# Side-chain replacements in a minibinder against a halobacterial DUF7718 protein

A phenylalanine on a strand of the target, a DUF7718 domain-containing protein from Halobacteria, marked the binding site, where it formed part of a nonpolar patch bordered by acidic residues. A 66-residue minibinder covered this patch with two helices. All structures and changes in binding were computed, and none was checked by experiment.

Target sequence: MTDYEVTPPPERLADRVQLRTAFSTERGEVTKFMIQLEYWLDGDWHEVVRYDHDRDAPGGHDVTEEGVHRDVYRDGEKYDTEEVSPPIPANEAFDHAEEDLRENIERLIKRFEKWHGVKDRSDP

Starting binder, the first lead: KRFDESLRFRNPKLSPALIRRITAQARQYLSAISLPDDDEKAEDAIEFLVKKFKRKGVDVKVRRVR

Predicted starting complex, target first:
């Protein structure tokens, strides 16, 4: 595992929505990344979806072999894993995960809100 | 130490909303880069980000600031 990781503070996207990102690089290539969409529910931030790549972690995903996947959370647990791309290079996978989130963020938030009975929300 | 960055968008037709999102993303990622005892890792991350944003149509110039 690398000791150096770029971890911006969480970015507030909307009243109840934030995004967490982290990545590490080596020789111009991303070696791991994490992109996690979170929703403020019942006094805490809850995972909505997570994209990650970490060849060096035990049980970690390798996007160059598995492709990009979206891990979907419900009731605080991984509920499903959705395929986003075939195997692609890690640098492109990071871009693709960001694009997938941007293109689907409203749908993912609305689905999470329906699953958890959220009624008086503002759209992001 | 910190970095200064300047961004130049090559596509003059980008929407203001898209420009704001890309600018915010670039500044957020770059602002999170620290200068640990191993400057090579920080510089590698910077070079990676410059290439990443170039793929998005943005030229990023980064300068170390004391």
């Amino acid at each position: 595992m690398t000791d150096y990781e770029v971890t911006p503070p969480p970015e507030r996207l909307a009243d109840r929505v934030q995004l967490r990102t982290a990545f590490s690089t080596e020789r111009g290539e991303v070696t791991k990344f994490m992109i996690q969409l979170e929703y403020w529910l019942d006094g805490d931030w809850h995972e909505v979806v997570r994209y990650d790549h970490d060849r060096d972690a035990p049980g970690g995903h390798d996007v160059t072999e598995e492709g990009v996947h979206r891990d979907v959370y419900r009731d605080g647990e991984k509920y499903d894993t959705e395929e986003v791309s075939p195997p692609i290079p890690a640098n492109e996978a990071f871009d693709h995960a960001e694009e997938d989130l941007r293109e689907n963020i409203e749908r993912l938030i609305k689905r999470f809100e329906k699953w958890h009975g959220v009624k008086d929300r503002s759209d992001p | 130490k910190r970095f200064d960055e300047s961004l130049r968008f090559r596509n003059p037709k980008l929407s203001p909303a898209l420009i704001r999102r890309i600018t915010a993303q670039a500044r957020q990622y770059l602002s999170a880069i620290s200068l640990p005892d191993d400057d090579e890792k920080a510089e590698d991350a910077i070079e990676f980000l410059v290439k990443k944003f170039k793929r998005k149509g943005v030229d990023v110039k980064v300068r170390r600031v004391r």

## Leu49 to Asn

Leu49, in the binder's second helix, rested against target Phe23. Its replacement with Asn appeared highly detrimental to predicted binding. No reliable pose emerged, perhaps because a polar amide disturbed nonpolar packing at the interface or within the binder.

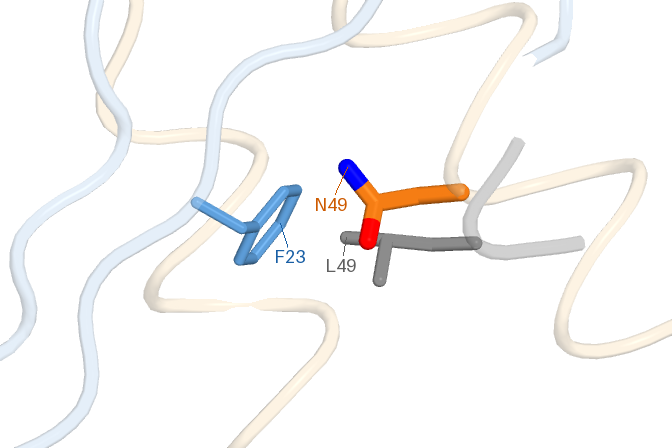
Leu49 to Asn overlaid on the lead's pose near Phe23, with the old side chain gray, the new one orange and the target blue. These views use one predicted model apiece and draw its polar contacts as dashes; the text goes by what most predictions agree on, which may be fewer bonds.

## Asp44 to Gln

Binder Asp44, in the second helix, hydrogen-bonded to target Thr25 and the backbone of Glu26, Arg27 and Gly28. When Gln was introduced, modelled binding became much looser. The mutant could not be placed with confidence, and the longer side chain may not have fitted this turn of the target.

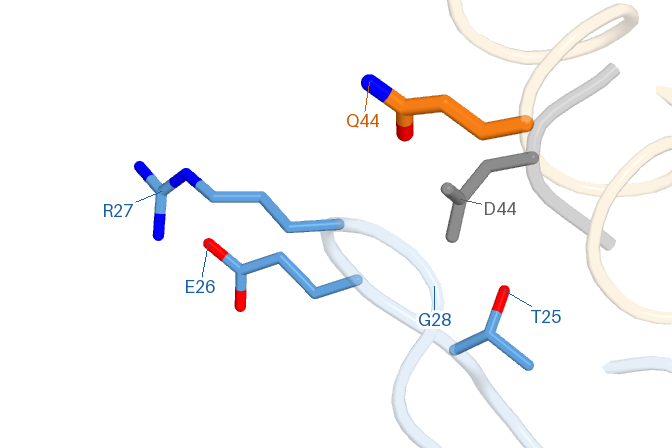
Asp44 to Gln overlaid beside target Thr25 through Gly28.

## Asp44 to Ser

The same turn-binding Asp44 was next replaced with Ser. This was predicted to raise binding, and the mutant became the current lead. Ser44 kept hydrogen bonds to target Thr25 and the Arg27 and Gly28 backbone. Binder Glu47 and Lys51 now reached Gly28, and Lys51 paired with target Glu29. A small, neutral hydroxyl probably suited a tight turn flanked by glutamates.

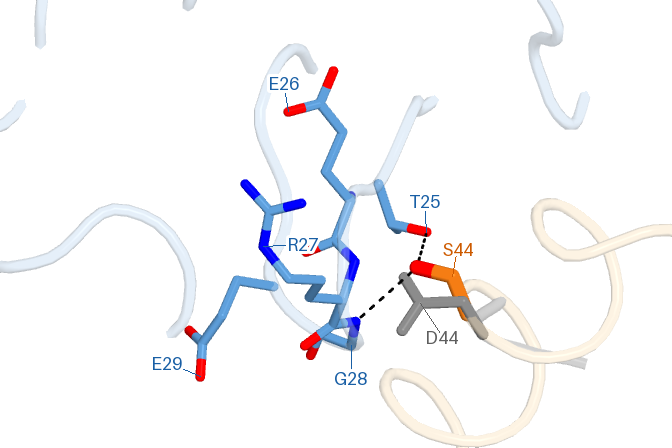
Asp44 to Ser beside target Thr25 through Glu29.

## Leu18 to Asp and Pro36 to Leu

In the current lead, neither first-helix Leu18 nor loop residue Pro36 touched the target consistently. Replacing them with Asp and Leu appeared beneficial to computed binding, and this mutant, retaining Ser44, became the current lead. Asp18 made no lasting contact, whereas Leu36 met target Glu5. Binder Lys41 left target Tyr4 for a salt bridge with Glu5, and binder Leu49 lost contact with Phe23. The grip on Glu5 may have helped, but neither replacement was tested alone.

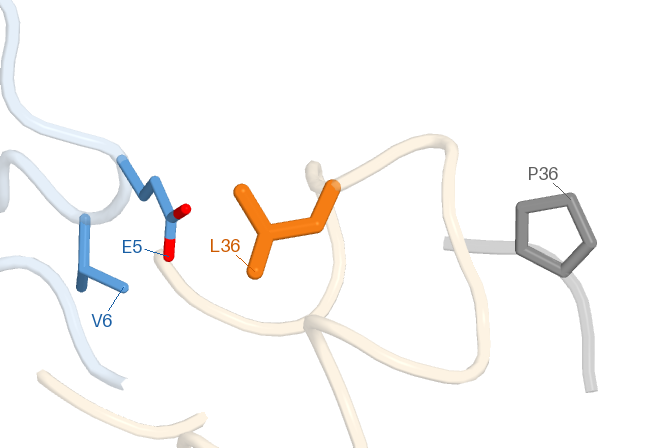
Pro36 to Leu near target Glu5 and Val6, with the old binder overlaid on the new pose.

## Pro16 to Asp

Binder Pro16, early in the first helix, lay away from the target. With Asp in its place, predicted binding held about steady, and the current lead was kept. Asp16 also found no partner, which probably explained the indifference.

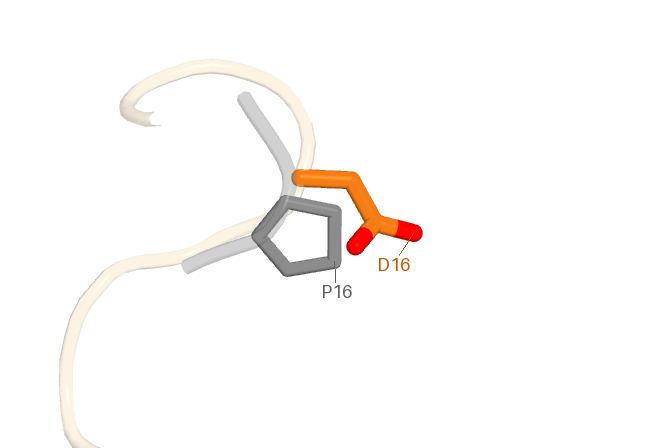
Pro16 to Asp, with no target residue close enough to draw.

## Ser34 to Ala

Ser34, at the end of the first helix, had no persistent target contact in the current lead. Introducing Ala was predicted to leave binding essentially intact, and it was not carried forward. Ala34 was equally unengaged, suggesting that the hydroxyl contributed little.

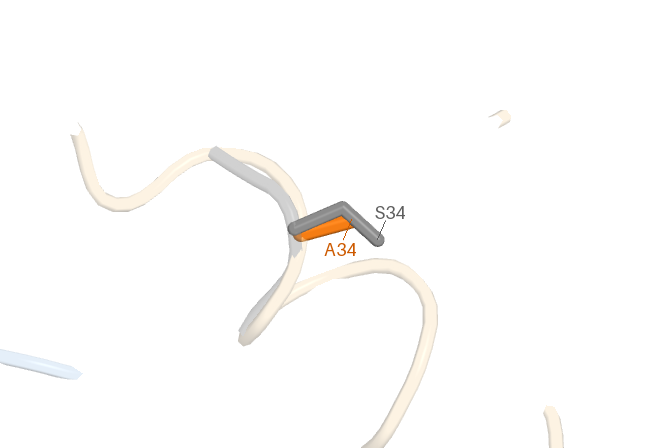
Ser34 to Ala, with no target residue within drawing range.

## Ser44 to Asn and Ala45 to His

Binder Ser44 hydrogen-bonded along the target's Thr25 to Gly28 turn, and the backbone of neighbouring Ala45 bonded to Thr25. Their replacement with Asn and His appeared strongly detrimental to modelled binding. No dependable pose was found. Crowding at the turn was a plausible cause, although either residue could have been responsible.

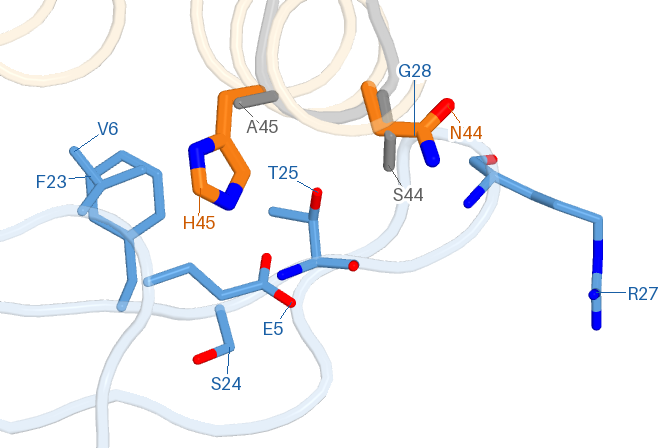
Ser44 to Asn and Ala45 to His overlaid near target Val6, Phe23, Thr25 and Gly28.

## Arg21 to Asp

Binder Arg21, in the first helix, lay against target Arg102 despite their like charges. Once Asp was introduced, predicted binding was far looser. The complex was too uncertain to show any new salt bridge. Asp may have lacked the reach or weakened the helix, but the contacts did not settle the cause.

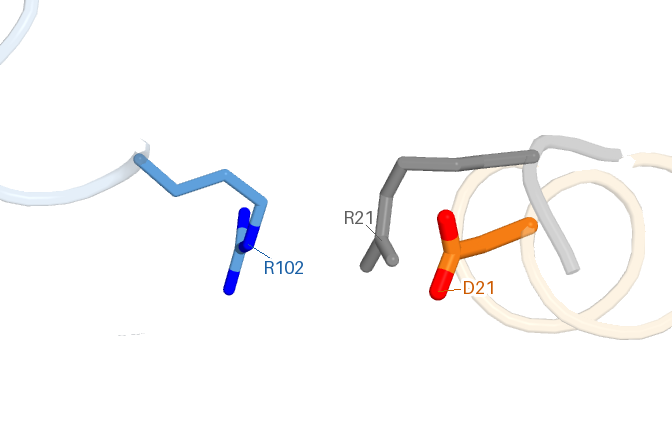
Arg21 to Asp overlaid beside target Arg102.

## Ala45 to Glu and Glu47 to Asp

In the binder's second helix, Ala45 bonded through its backbone to target Thr25, and Glu47 touched Gly28. Introducing Glu and Asp, respectively, was predicted to lower binding sharply. Glu45 reached target Val6 and Thr25 but sat near the like-charged Glu5. Asp47 lost Gly28, and binder Ser44 lost its bond to Thr25. Repulsion, crowding and the shorter reach at position 47 could each have contributed.

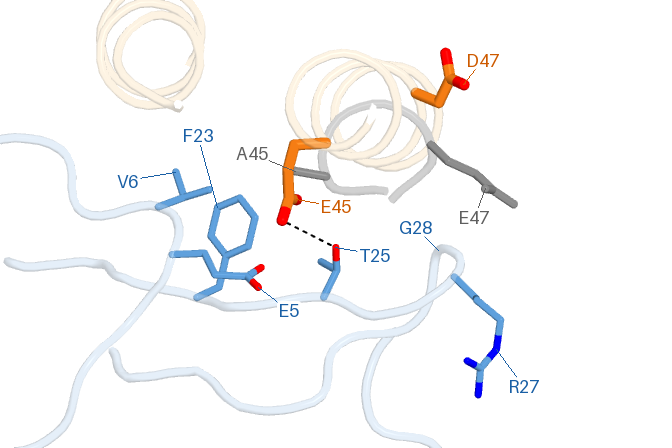
Ala45 to Glu and Glu47 to Asp near target Glu5, Val6, Thr25 and Gly28.

## Leu36 to Lys and Lys52 to Tyr

Binder Leu36 touched target Glu5, while Lys52, in the second helix, formed salt bridges with target Asp95 and Glu98. Replacing them with Lys and Tyr appeared very detrimental to computed binding. The mutant had no well-defined pose. Loss of the positive charge facing the acidic helix was a likely factor, though it was not isolated.

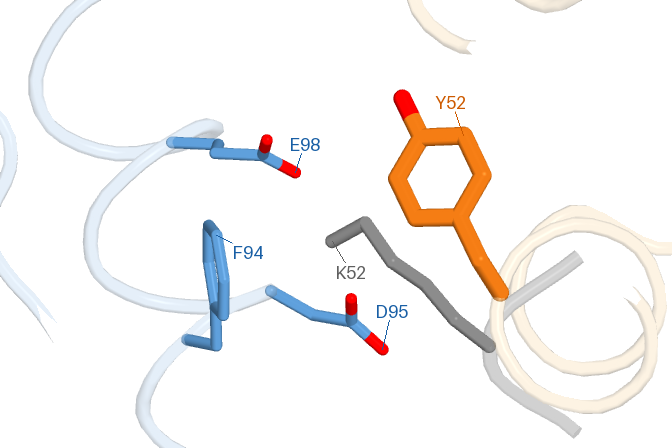
Lys52 to Tyr overlaid near target Phe94, Asp95 and Glu98.

## Gln28 to Trp and Lys51 to Asn

Binder Gln28, in the first helix, leaned on target Pro8, and Lys51, in the second, engaged Gly28 and Glu29. With Trp and Asn in their places, predicted binding was looser. Trp28 spread over target Pro8, Pro9, Glu11 and Thr21, whereas Asn51 held no regular contact. The added packing may have failed to offset the lost salt bridge and hydrogen bond.

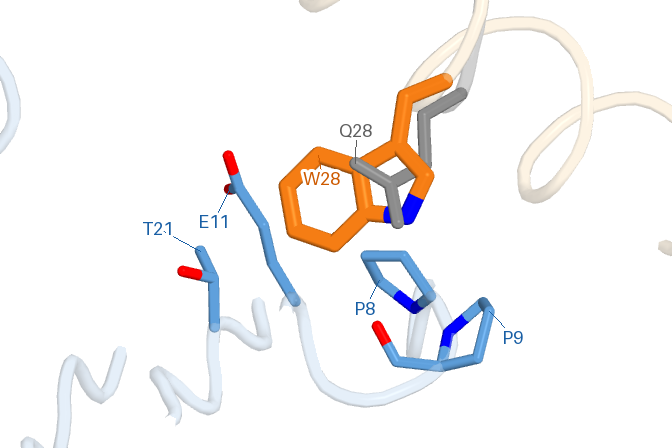
Gln28 to Trp with target Pro8, Pro9, Glu11 and Thr21.

## Phe48 to Met

Binder Phe48, in the second helix, nestled among target Phe23, Thr25, Gly28, Val30, Asn91 and Phe94. Introducing Met was predicted to lower binding greatly. No trustworthy complex resulted, suggesting that a flexible nonpolar chain could not fill this hollow as the flat ring had.

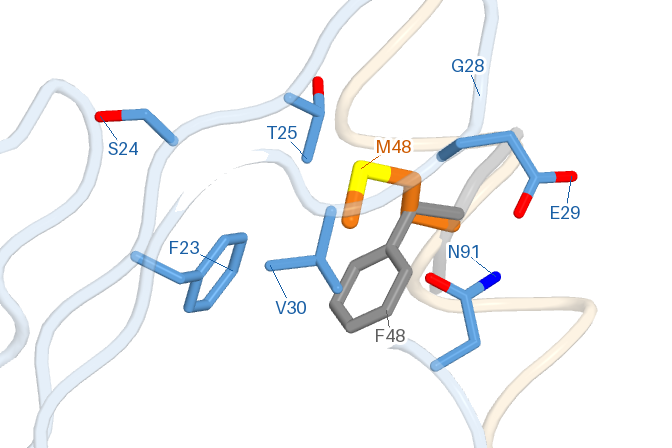
Phe48 to Met overlaid among target Phe23, Thr25, Gly28, Val30 and Asn91.

## Lys56 to Thr

Binder Lys56, late in the second helix, formed a salt bridge with target Glu98. Its replacement with Thr appeared severely detrimental to predicted binding. Thr56 lost the contact and the binder shifted, implying that the long, charged side chain had helped to position the helix.

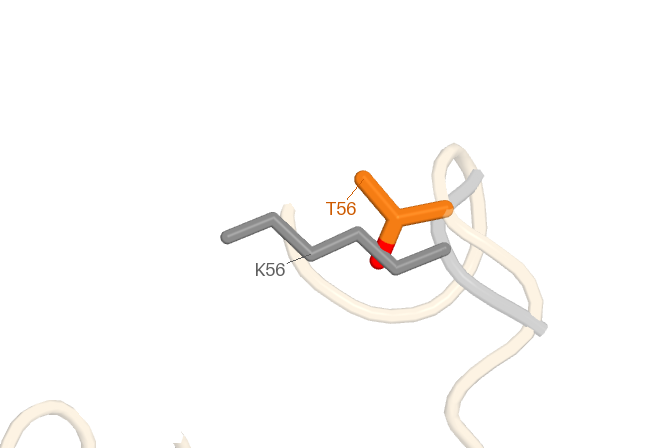
Lys56 to Thr, with the old binder overlaid on the new pose and no target residue near enough to draw.

## Leu36 to Ile and Glu47 to Ile

Binder Leu36 and Glu47 contacted target Glu5 and Gly28, respectively. When both became Ile, modelled binding loosened greatly. No convincing pose remained, so the contacts could neither explain the loss nor assign it to one replacement.

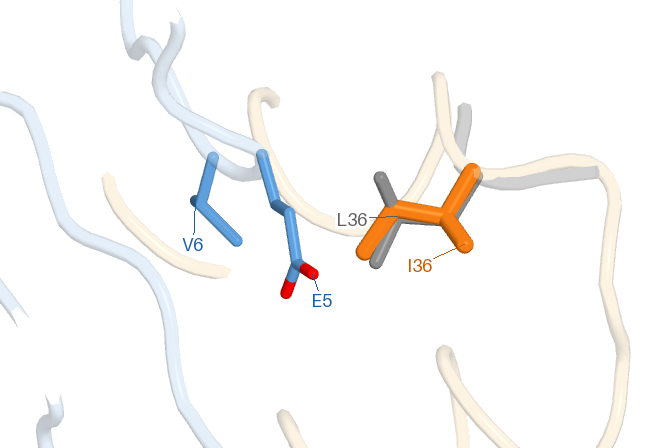
Leu36 to Ile overlaid near target Glu5 and Val6.

## Glu47 to Thr

Binder Glu47, lying against target Gly28, was then replaced alone. Introducing Thr was predicted to leave binding about the same, and the current lead stood. Thr47 still touched Gly28, so the negative charge seemed dispensable.

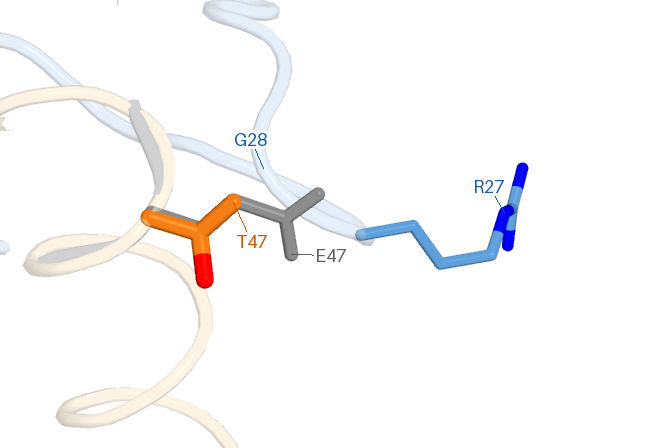
Glu47 to Thr beside target Arg27 and Gly28.

## Ala45 to Arg and Phe48 to Ile

Binder Ala45 adjoined target Thr25, and Phe48 filled the hollow beside target Phe23. Replacing them with Arg and Ile appeared highly detrimental to computed binding. The binder's placement became uncertain, possibly through excess bulk at position 45, loss of the ring, or both.

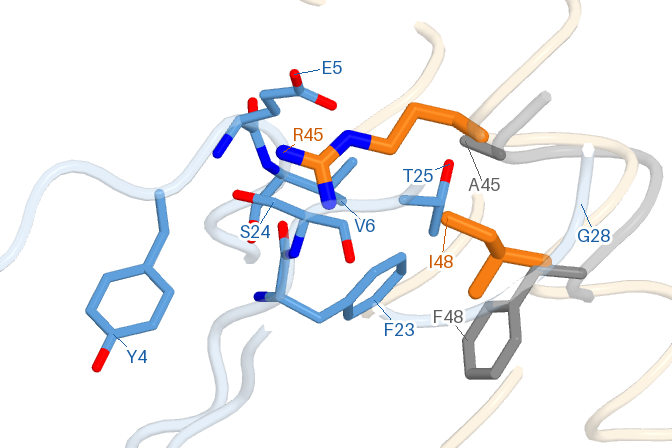
Phe48 to Ile and Ala45 to Arg overlaid near target Glu5, Val6, Phe23 and Thr25.

## Glu47 to Ala

Binder Glu47, which touched target Gly28, was shortened to Ala. With this replacement, predicted binding was much looser. Ala47 lost the contact, the pose moved, and binder Leu36 and Lys41 parted from target Glu5. Since Thr was tolerated, the position probably needed enough side chain to reach the turn.

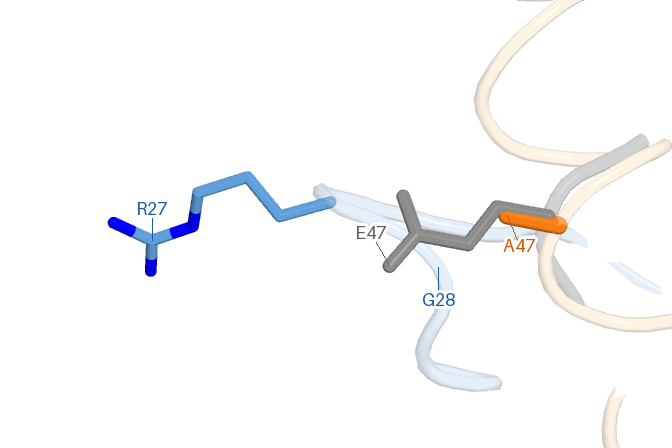
Glu47 to Ala beside target Arg27 and Gly28.

## The final design and the target's preferences

The best design carried Asp44 to Ser, Leu18 to Asp and Pro36 to Leu, and was predicted to bind far better than the starting binder, with a confidently modelled interface.

Final sequence: KRFDESLRFRNPKLSPADIRRITAQARQYLSAISLLDDDEKAESAIEFLVKKFKRKGVDVKVRRVR

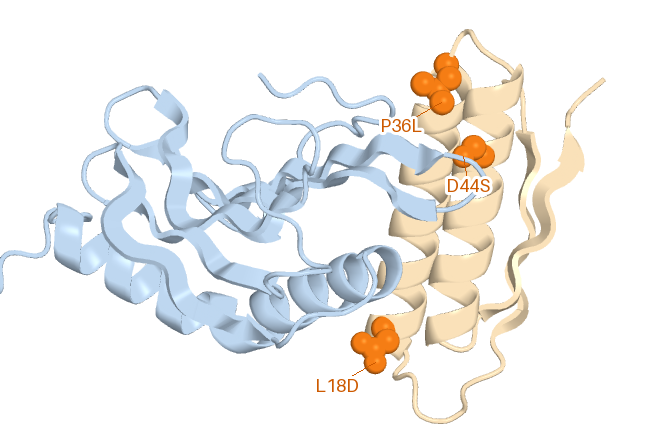
The final complex, with the target pale blue, the binder pale orange and the side chains that differ from the start as orange spheres.

The predictions favored an aromatic ring at binder position 48, set against target Phe23 and Phe94. Facing the Thr25 to Gly28 turn, they favored a small hydrogen-bonding Ser at 44, probably a small residue at 45, and Glu or Thr at 47. Long, positive side chains at 51, 52, 55 and 56 matched target Glu29, Asp95 and Glu98, although only Lys56 was tested alone. In the binder's first helix, Arg21 was preferred to Asp, while the untested Gln25 and Tyr29 hydrogen-bonded to Glu98. Binder Leu36 and Lys41 held the edge of the site at target Glu5.

The models argued against added bulk at the turn, Asn in place of Leu49, trimming position 47 to Ala, removing the ring at 48, and giving up positive charge opposite the target's acidic helix.